The binder covers a largely nonpolar patch of strands and neighbouring loops on a DUF4354 domain-containing protein from Pseudomonas. All structures and binding effects here come from computation and have yet to be tested by experiment.

Target sequence: MNFSSIIASITLSCITFTAHAKSLDHVIVVSTQKSAGTMSVGEKSAYTQSFEISLGNLKGRELDLAGYCLKAYGAEGKEYKLNTVDEVLTVGKLKVGAPVQGMAVFSSVDPGVHKPLMIKLSGVCK

Starting nanobody: EVQLVESGGGLVQTGGSLRLSCTASGSISSFLLIGWYRQVPGTQYELVAGIFAGIVAVYEDSVKGRFTISRDNAKNTLYLQMNSLKPEDTGMYYCAGARAGEEDPSWGQGTQVTVSS

The two are predicted to dock like this:
Amino acid sequence: MNFSSIIASITLSCITFTAHAKSLDHVIVVSTQKSAGTMSVGEKSAYTQSFEISLGNLKGRELDLAGYCLKAYGAEGKEYKLNTVDEVLTVGKLKVGAPVQGMAVFSSVDPGVHKPLMIKLSGVCK
Amino acid sequence: EVQLVESGGGLVQTGGSLRLSCTASGSISSFLLIGWYRQVPGTQYELVAGIFAGIVAVYEDSVKGRFTISRDNAKNTLYLQMNSLKPEDTGMYYCAGARAGEEDPSWGQGTQVTVSS
């Protein structure tokens, strides 16, 4: 059981990747992998993976969360679909120094969704 | 509601070191984000160093490699070790923290750091 290494990697990646995406340079995303599961939809199965998501705005102007969405990527670059997400992560203002925390669930027919994922906040939704 | 009290500021020469302390009246481990802020001309406050989600240390670019944040949960105390200080590090340093969903951080009164040439 090694929570620290997963959390640290995800956080550093989110901070360091956005040199040319100026509006999100100071927004930190930390995710903690929680429950893995499955569900049946008709005669097919889908795998689910929940995460506890923390969002922080480190400086600058507040961020209107309604303009953004959470995305999850596997190590190979595959994007996994967001199934559900707590409202606190999707609406309202993310003020400097006033973080929010909630749950997000991703799903896929691919069991790869249960592997470590990189969670990012994106301004490109739909 | 949680009170934060800073100490450890002072006057130091360029290249010197200081260690700031911030003691909380309640559990410091309950903060989702807690850290040290300083006032930058033209802006209100910027985070110098912080601990996010309990274990992730974050730093302003200008202090990386020189400053180290740490905490002692048993003593409800946050520390900032400031090494290789430069005149541009001069300022009022504030300890501030927020739990998840708090709209406004709890702020300390600040401690002055002055770095002479």

Numbering is sequential along each chain, not by an antibody scheme. The binder's CDR2 rests mainly on the strands, around target Ile28, Val30 and Ser54, while CDR1 and CDR3 meet the loop carrying target Gly97 and Pro99. Each design is made from, and compared with, the template, meaning the best design so far.

## Design 1: positions 55 and 58

What do Ile55→Thr and Val58→Ser do in CDR2? Binder Ile55 has no steady contact, while Val58 packs against target Leu58.

Prediction: The design ranks worse. Thr55 finds no steady partner, and Ser58 only grazes target Ile28 and Leu58. A small polar side chain probably suits these hydrocarbon neighbours poorly, though either mutation could contribute.

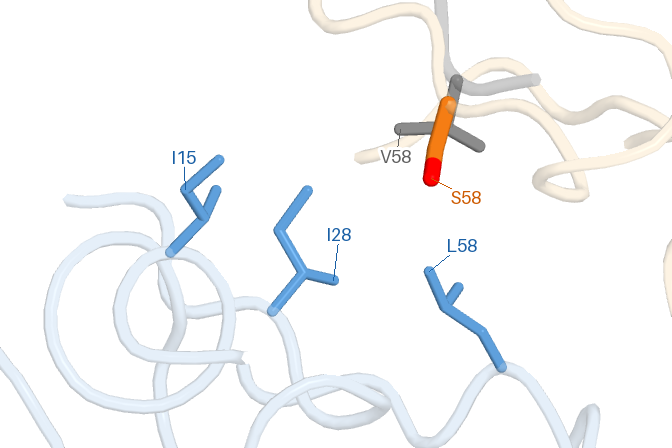
Val58→Ser near target Ile28 and Leu58, with the old side chain gray, the new one orange and target residues blue. Throughout, dashed lines are the polar contacts of just the one model drawn; the text counts only contacts that most of the models share.

## Design 2: positions 33 and 52

How does Leu33→His with Phe52→Leu fare? In CDR1, Leu33 lies against target Gly97 and Pro99. In CDR2, Phe52 spans target Ile28, Val30, Ser54, Leu55, Gly56 and Pro99.

Prediction: The pair is expected to reduce affinity sharply. No reliable pose emerges, possibly because two well-packed side chains change at once.

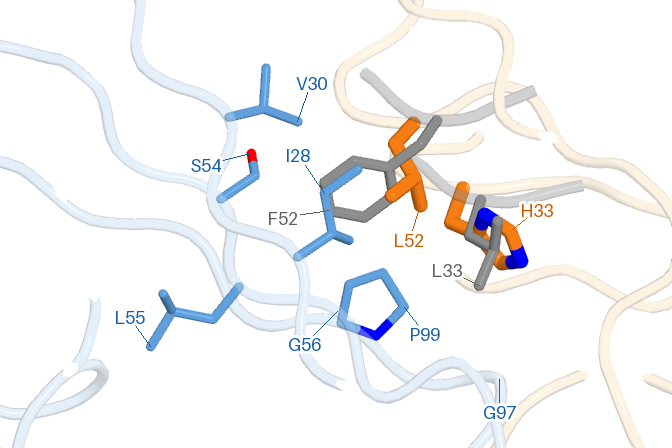
Leu33→His and Phe52→Leu with target Ile28, Val30, Gly97 and Pro99.

## Design 3: position 53

What follows from Ala53→Val, at a CDR2 residue touching target Val30?

Prediction: This mutation is predicted to improve binding, and the design becomes the template. Val53 still meets Val30, offering more nonpolar surface. Elsewhere, binder Leu47 gains a backbone hydrogen bond with target Leu58, and binder Asp104 a salt bridge with target Lys95. Binder Leu32 loses its packing on Ser54, as does Val58 on Leu58. The benefit may come from this wider resettling.

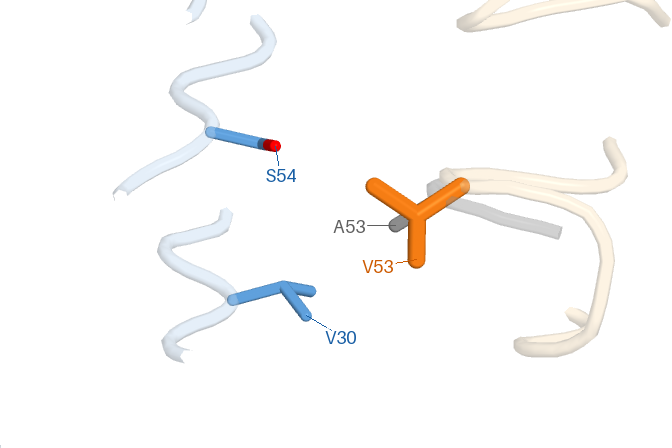
Ala53→Val beside target Val30 and Ser54.

## Design 4: position 98

What about Ala98→Thr in CDR3? The binder's alanine just brushes target Gly97, Ala98 and Pro99.

Prediction: It comes out far behind. Thr98 hydrogen-bonds to the target's Gly97 backbone and packs on Pro99, and binder Val58 regains target Leu58. However, the Leu47 hydrogen bond, the Asp104 salt bridge and binder Pro105's packing on Gly97 all vanish. The larger, branched residue seems to gain locally by displacing other contacts.

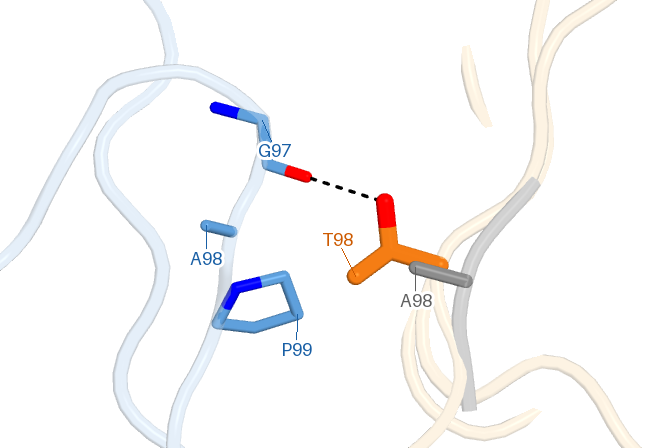
Ala98→Thr by target Gly97, Ala98 and Pro99, with the old binder laid onto the new pose.

## Design 5: positions 33 and 52

How do Leu33→Trp and Phe52→Glu compare with the template? Leu33 covers target Gly97 and Pro99, and Phe52 the strand patch.

Prediction: They rank much worse, with no trustworthy pose. A charge on a largely nonpolar patch and a bulky ring against the loop are both plausible causes.

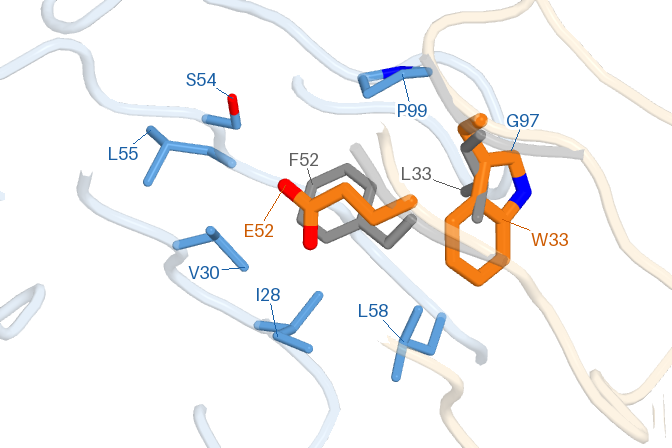
Leu33→Trp and Phe52→Glu near target Ile28, Val30, Gly97 and Pro99, with the variant laid onto the earlier pose.

## Design 6: position 104

What is the effect of Asp104→Asn, where CDR3 forms a salt bridge with target Lys95?

Prediction: The mutation is expected to reduce affinity. Asn104 hardly reaches the lysine. Since the two side chains are similar in size, the negative charge is probably what matters.

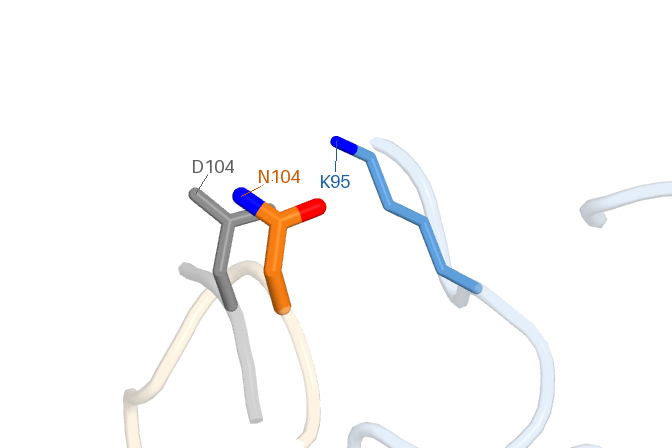
Asp104→Asn opposite target Lys95.

## Design 7: positions 33 and 103

What happens with Leu33→Ile and Glu103→Asp? Leu33 contacts target Gly97 and Pro99, while Glu103 in CDR3 skims target Lys95 and Ala98.

Prediction: The design falls far behind. Ile33 keeps only Pro99, Asp103 remains marginal, and the Asp104 salt bridge is lost. Altered branching at 33 or the shorter acid at 103 may disturb the fit against this loop.

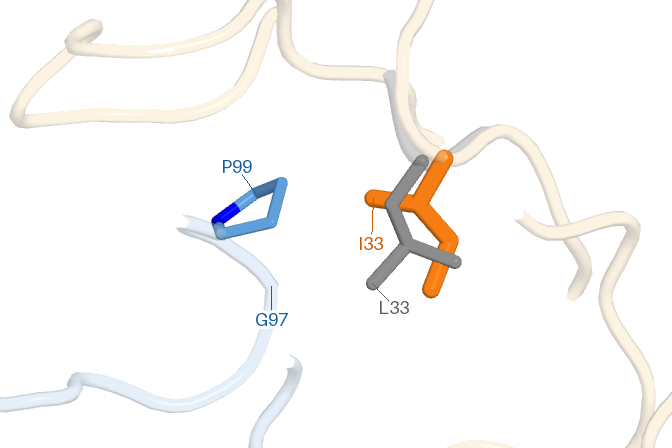
Leu33→Ile with target Gly97 and Pro99.

## Design 8: positions 52 and 56

Where do Phe52→Asn and Val56→Ala leave the binder? Phe52 covers the strand patch, and Val56, also in CDR2, lightly touches target Ile28 and Val30.

Prediction: They are predicted to impair binding severely, and no dependable pose is found. Both remove nonpolar bulk, which may leave Ile28 and Val30 poorly covered.

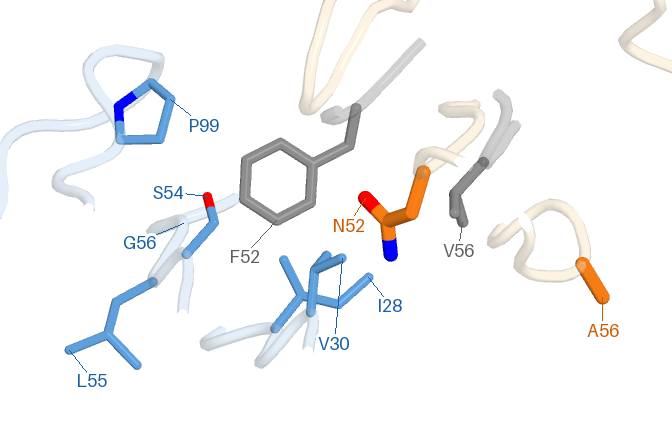
Phe52→Asn and Val56→Ala near target Ile28, Val30 and Ser54.

## Design 9: positions 32 and 52

What comes of Leu32→Tyr with Phe52→His? Leu32 in CDR1 rests on target Pro99 and Gln101, and Phe52 reaches Pro99 as well as the strands.

Prediction: This pair ranks far worse, leaving the pose uncertain. Tyrosine may crowd the loop, or histidine may be too polar for the patch.

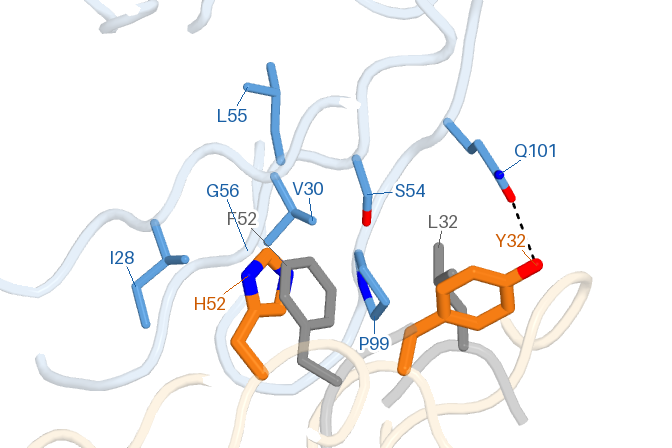
Leu32→Tyr and Phe52→His with target Val30, Ser54, Pro99 and Gln101.

## Design 10: positions 57 and 100

How do Ala57→Ile in CDR2 and Ala100→Lys in CDR3 perform? Ala57 lacks a steady contact, and Ala100 grazes target Pro99 and Gln101.

Prediction: Together they are expected to enhance affinity, and both enter the template. Ile57 makes no lasting contact and Lys100 only brushes Gln101, but binder Val56 now packs on target Val30. The mutated residues' own contacts do not explain the gain, which may be indirect.

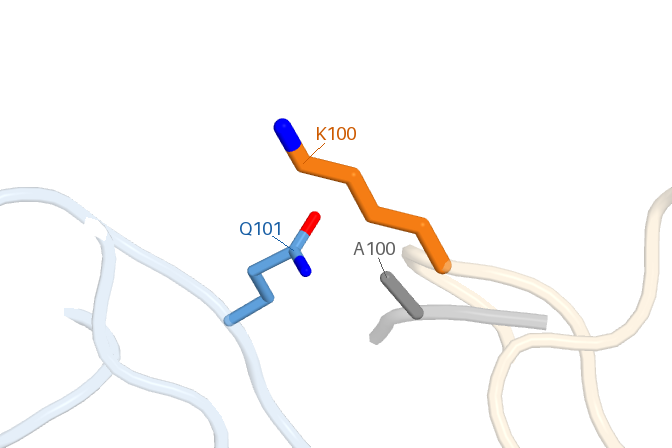
Ala100→Lys beside target Gln101, with the old binder laid onto the new pose.

## Design 11: positions 52 and 55

What do Phe52→Thr and Ile55→Val change? Phe52 stretches from target Ile28 to Pro99, whereas Ile55 has no steady partner.

Prediction: The design comes out far behind. Thr52 scarcely touches Ile28 and Val30, Val55 makes no steady contact, and binder Val56 loses its packing on Val30. Threonine is probably too short to cover the patch, although it is not tested alone.

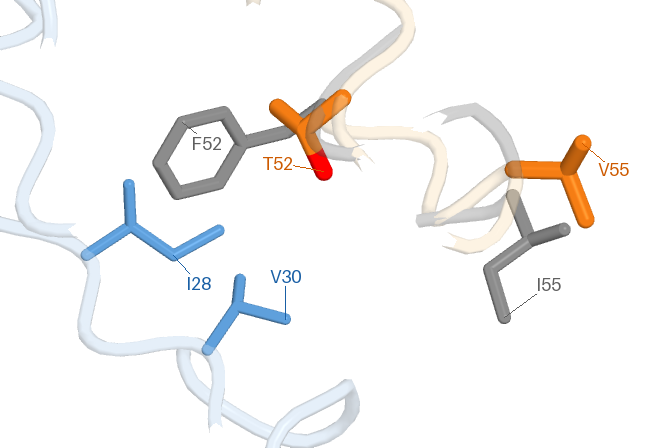
Phe52→Thr near target Ile28 and Val30, with the old binder laid onto the new pose.

## Design 12: position 56

What results from Val56→Pro, at a residue packed against target Val30?

Prediction: A large loss of affinity is expected, with no credible pose. Proline restricts the backbone and lacks an amide hydrogen, so it may distort CDR2.

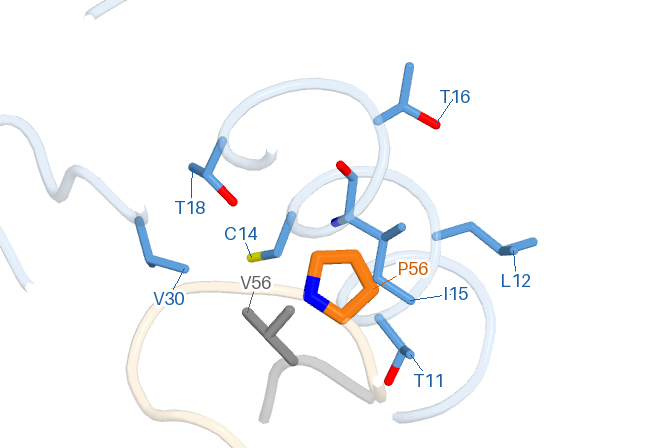
Val56→Pro with target residues including Ile15 and Val30, the variant laid onto the earlier pose.

## Design 13: positions 97 and 100

How does CDR3 respond to Gly97→Asp and Lys100→Ala? The binder's Gly97 has no steady contact, and Lys100 brushes target Gln101.

Prediction: The design ranks much worse. Asp97 finds no partner, and Ala100 still grazes Gln101. Binder Glu60 gains a salt bridge with target Lys59 and binder Ala98 packs on Pro99, but the Asp104 salt bridge and Leu33's contact with target Gly97 disappear. Earlier templates tolerate Ala100, so suspicion falls on Asp97, which may reshape CDR3.

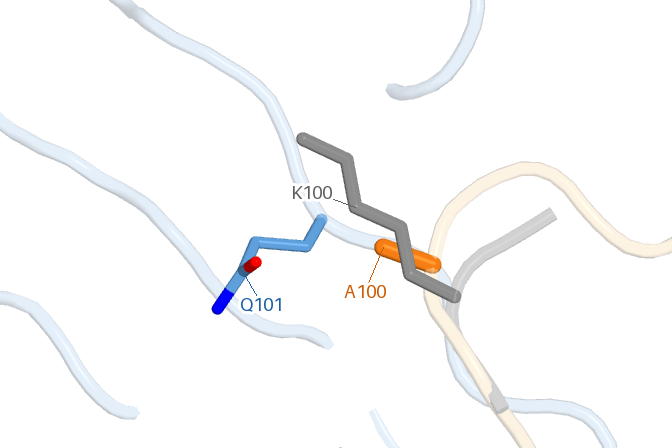
Lys100→Ala beside target Gln101.

## Design 14: position 52

What does Phe52→His do alone? The phenyl ring lies across the target's strands and Pro99.

Prediction: It is predicted to impair binding. His52 packs on target Val30 and Ser54 and hydrogen-bonds to Ser54, while binder Tyr37 gains target Val96. These additions apparently do not repay the lost packing on Ile28, Leu55, Gly56 and Pro99. The setback is milder than in design 9, hinting that Tyr32 adds a cost there, though the templates differ.

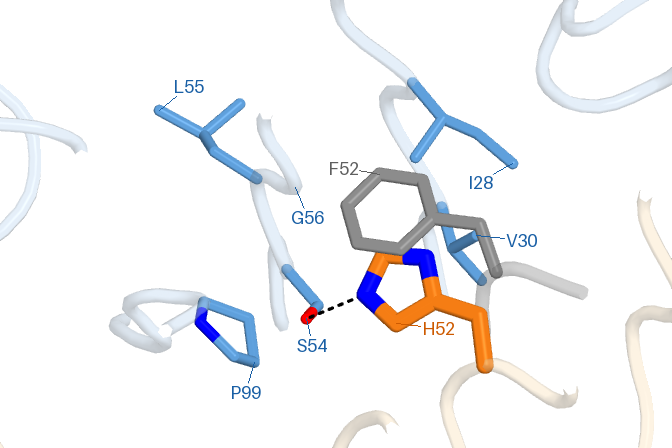
Phe52→His over target Ile28, Val30, Ser54 and Pro99.

## Design 15: positions 52 and 58

What is the outcome of Phe52→Met with Val58→Ile? Phe52 covers the strand patch, while Val58 now only skims target Ile28 and Leu58.

Prediction: The pair comes out ahead and is kept. Met52 packs on target Ile28, Val30, Ser54 and Leu55, giving up Gly56 and Pro99. Ile58 packs on Ile28, and binder Tyr37 meets target Val96. Flexible methionine and the longer isoleucine plausibly share the nonpolar surface well, but neither can be credited alone.

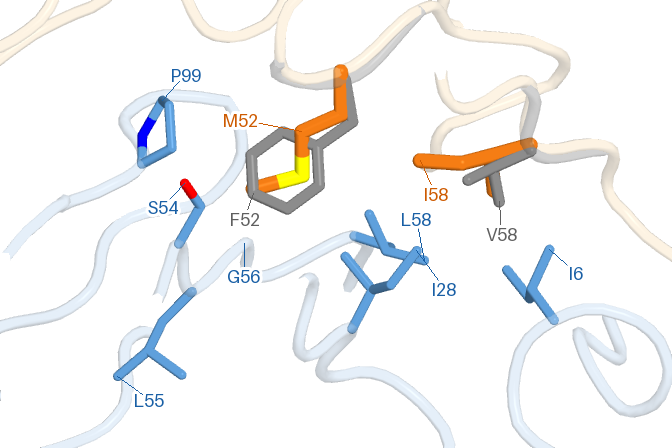
Phe52→Met and Val58→Ile near target Ile28, Ser54 and Leu55, with the old binder laid onto the new pose.

## The final design

Design 15 is the best overall, carrying Phe52→Met, Ala53→Val, Ala57→Ile, Val58→Ile and Ala100→Lys. It ranks far better than the start, and its interface is modelled with confidence.

Final sequence: EVQLVESGGGLVQTGGSLRLSCTASGSISSFLLIGWYRQVPGTQYELVAGIMVGIVIIYEDSVKGRFTISRDNAKNTLYLQMNSLKPEDTGMYYCAGARKGEEDPSWGQGTQVTVSS

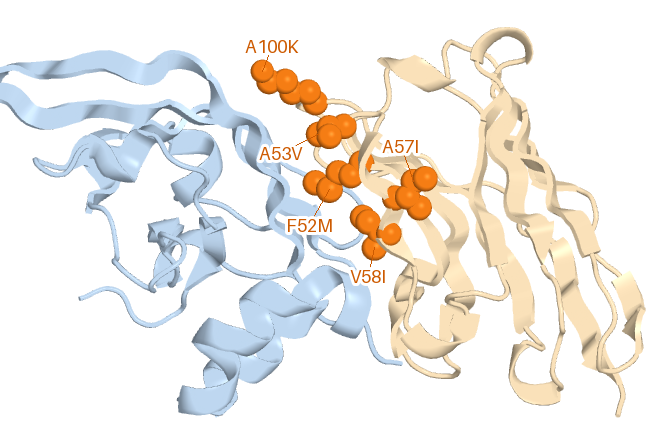
The final complex, with the target pale blue, the binder pale orange and side chains that differ from the start as orange spheres.

## What this target wants

The predictions favor nonpolar CDR2 side chains over target Ile28 and Val30: phenylalanine at 52, or methionine paired with Ile58, and valine at 53 and 56. Along the target's loop, they favor keeping binder Leu32, Leu33 and Pro105, small residues at binder positions 97 and 98, and the acidic Asp104 opposite target Lys95. Ile57 and Lys100 are supported only as a pair.

The binder's framework also contributes in the final model. Tyr37 meets target Val96, Gln44 meets Gly60 and the Arg61 backbone, Glu46 packs on Lys59, and Leu47 forms a backbone hydrogen bond with Leu58.

The predictions disfavor short or polar residues at 52, proline at 56, threonine at 98 and removing the charge at 104. Every design altering Leu32 or Leu33 also ranks far worse, though always alongside a second mutation. Here, a new hydrogen bond or salt bridge is not predicted to pay when established packing is lost with it.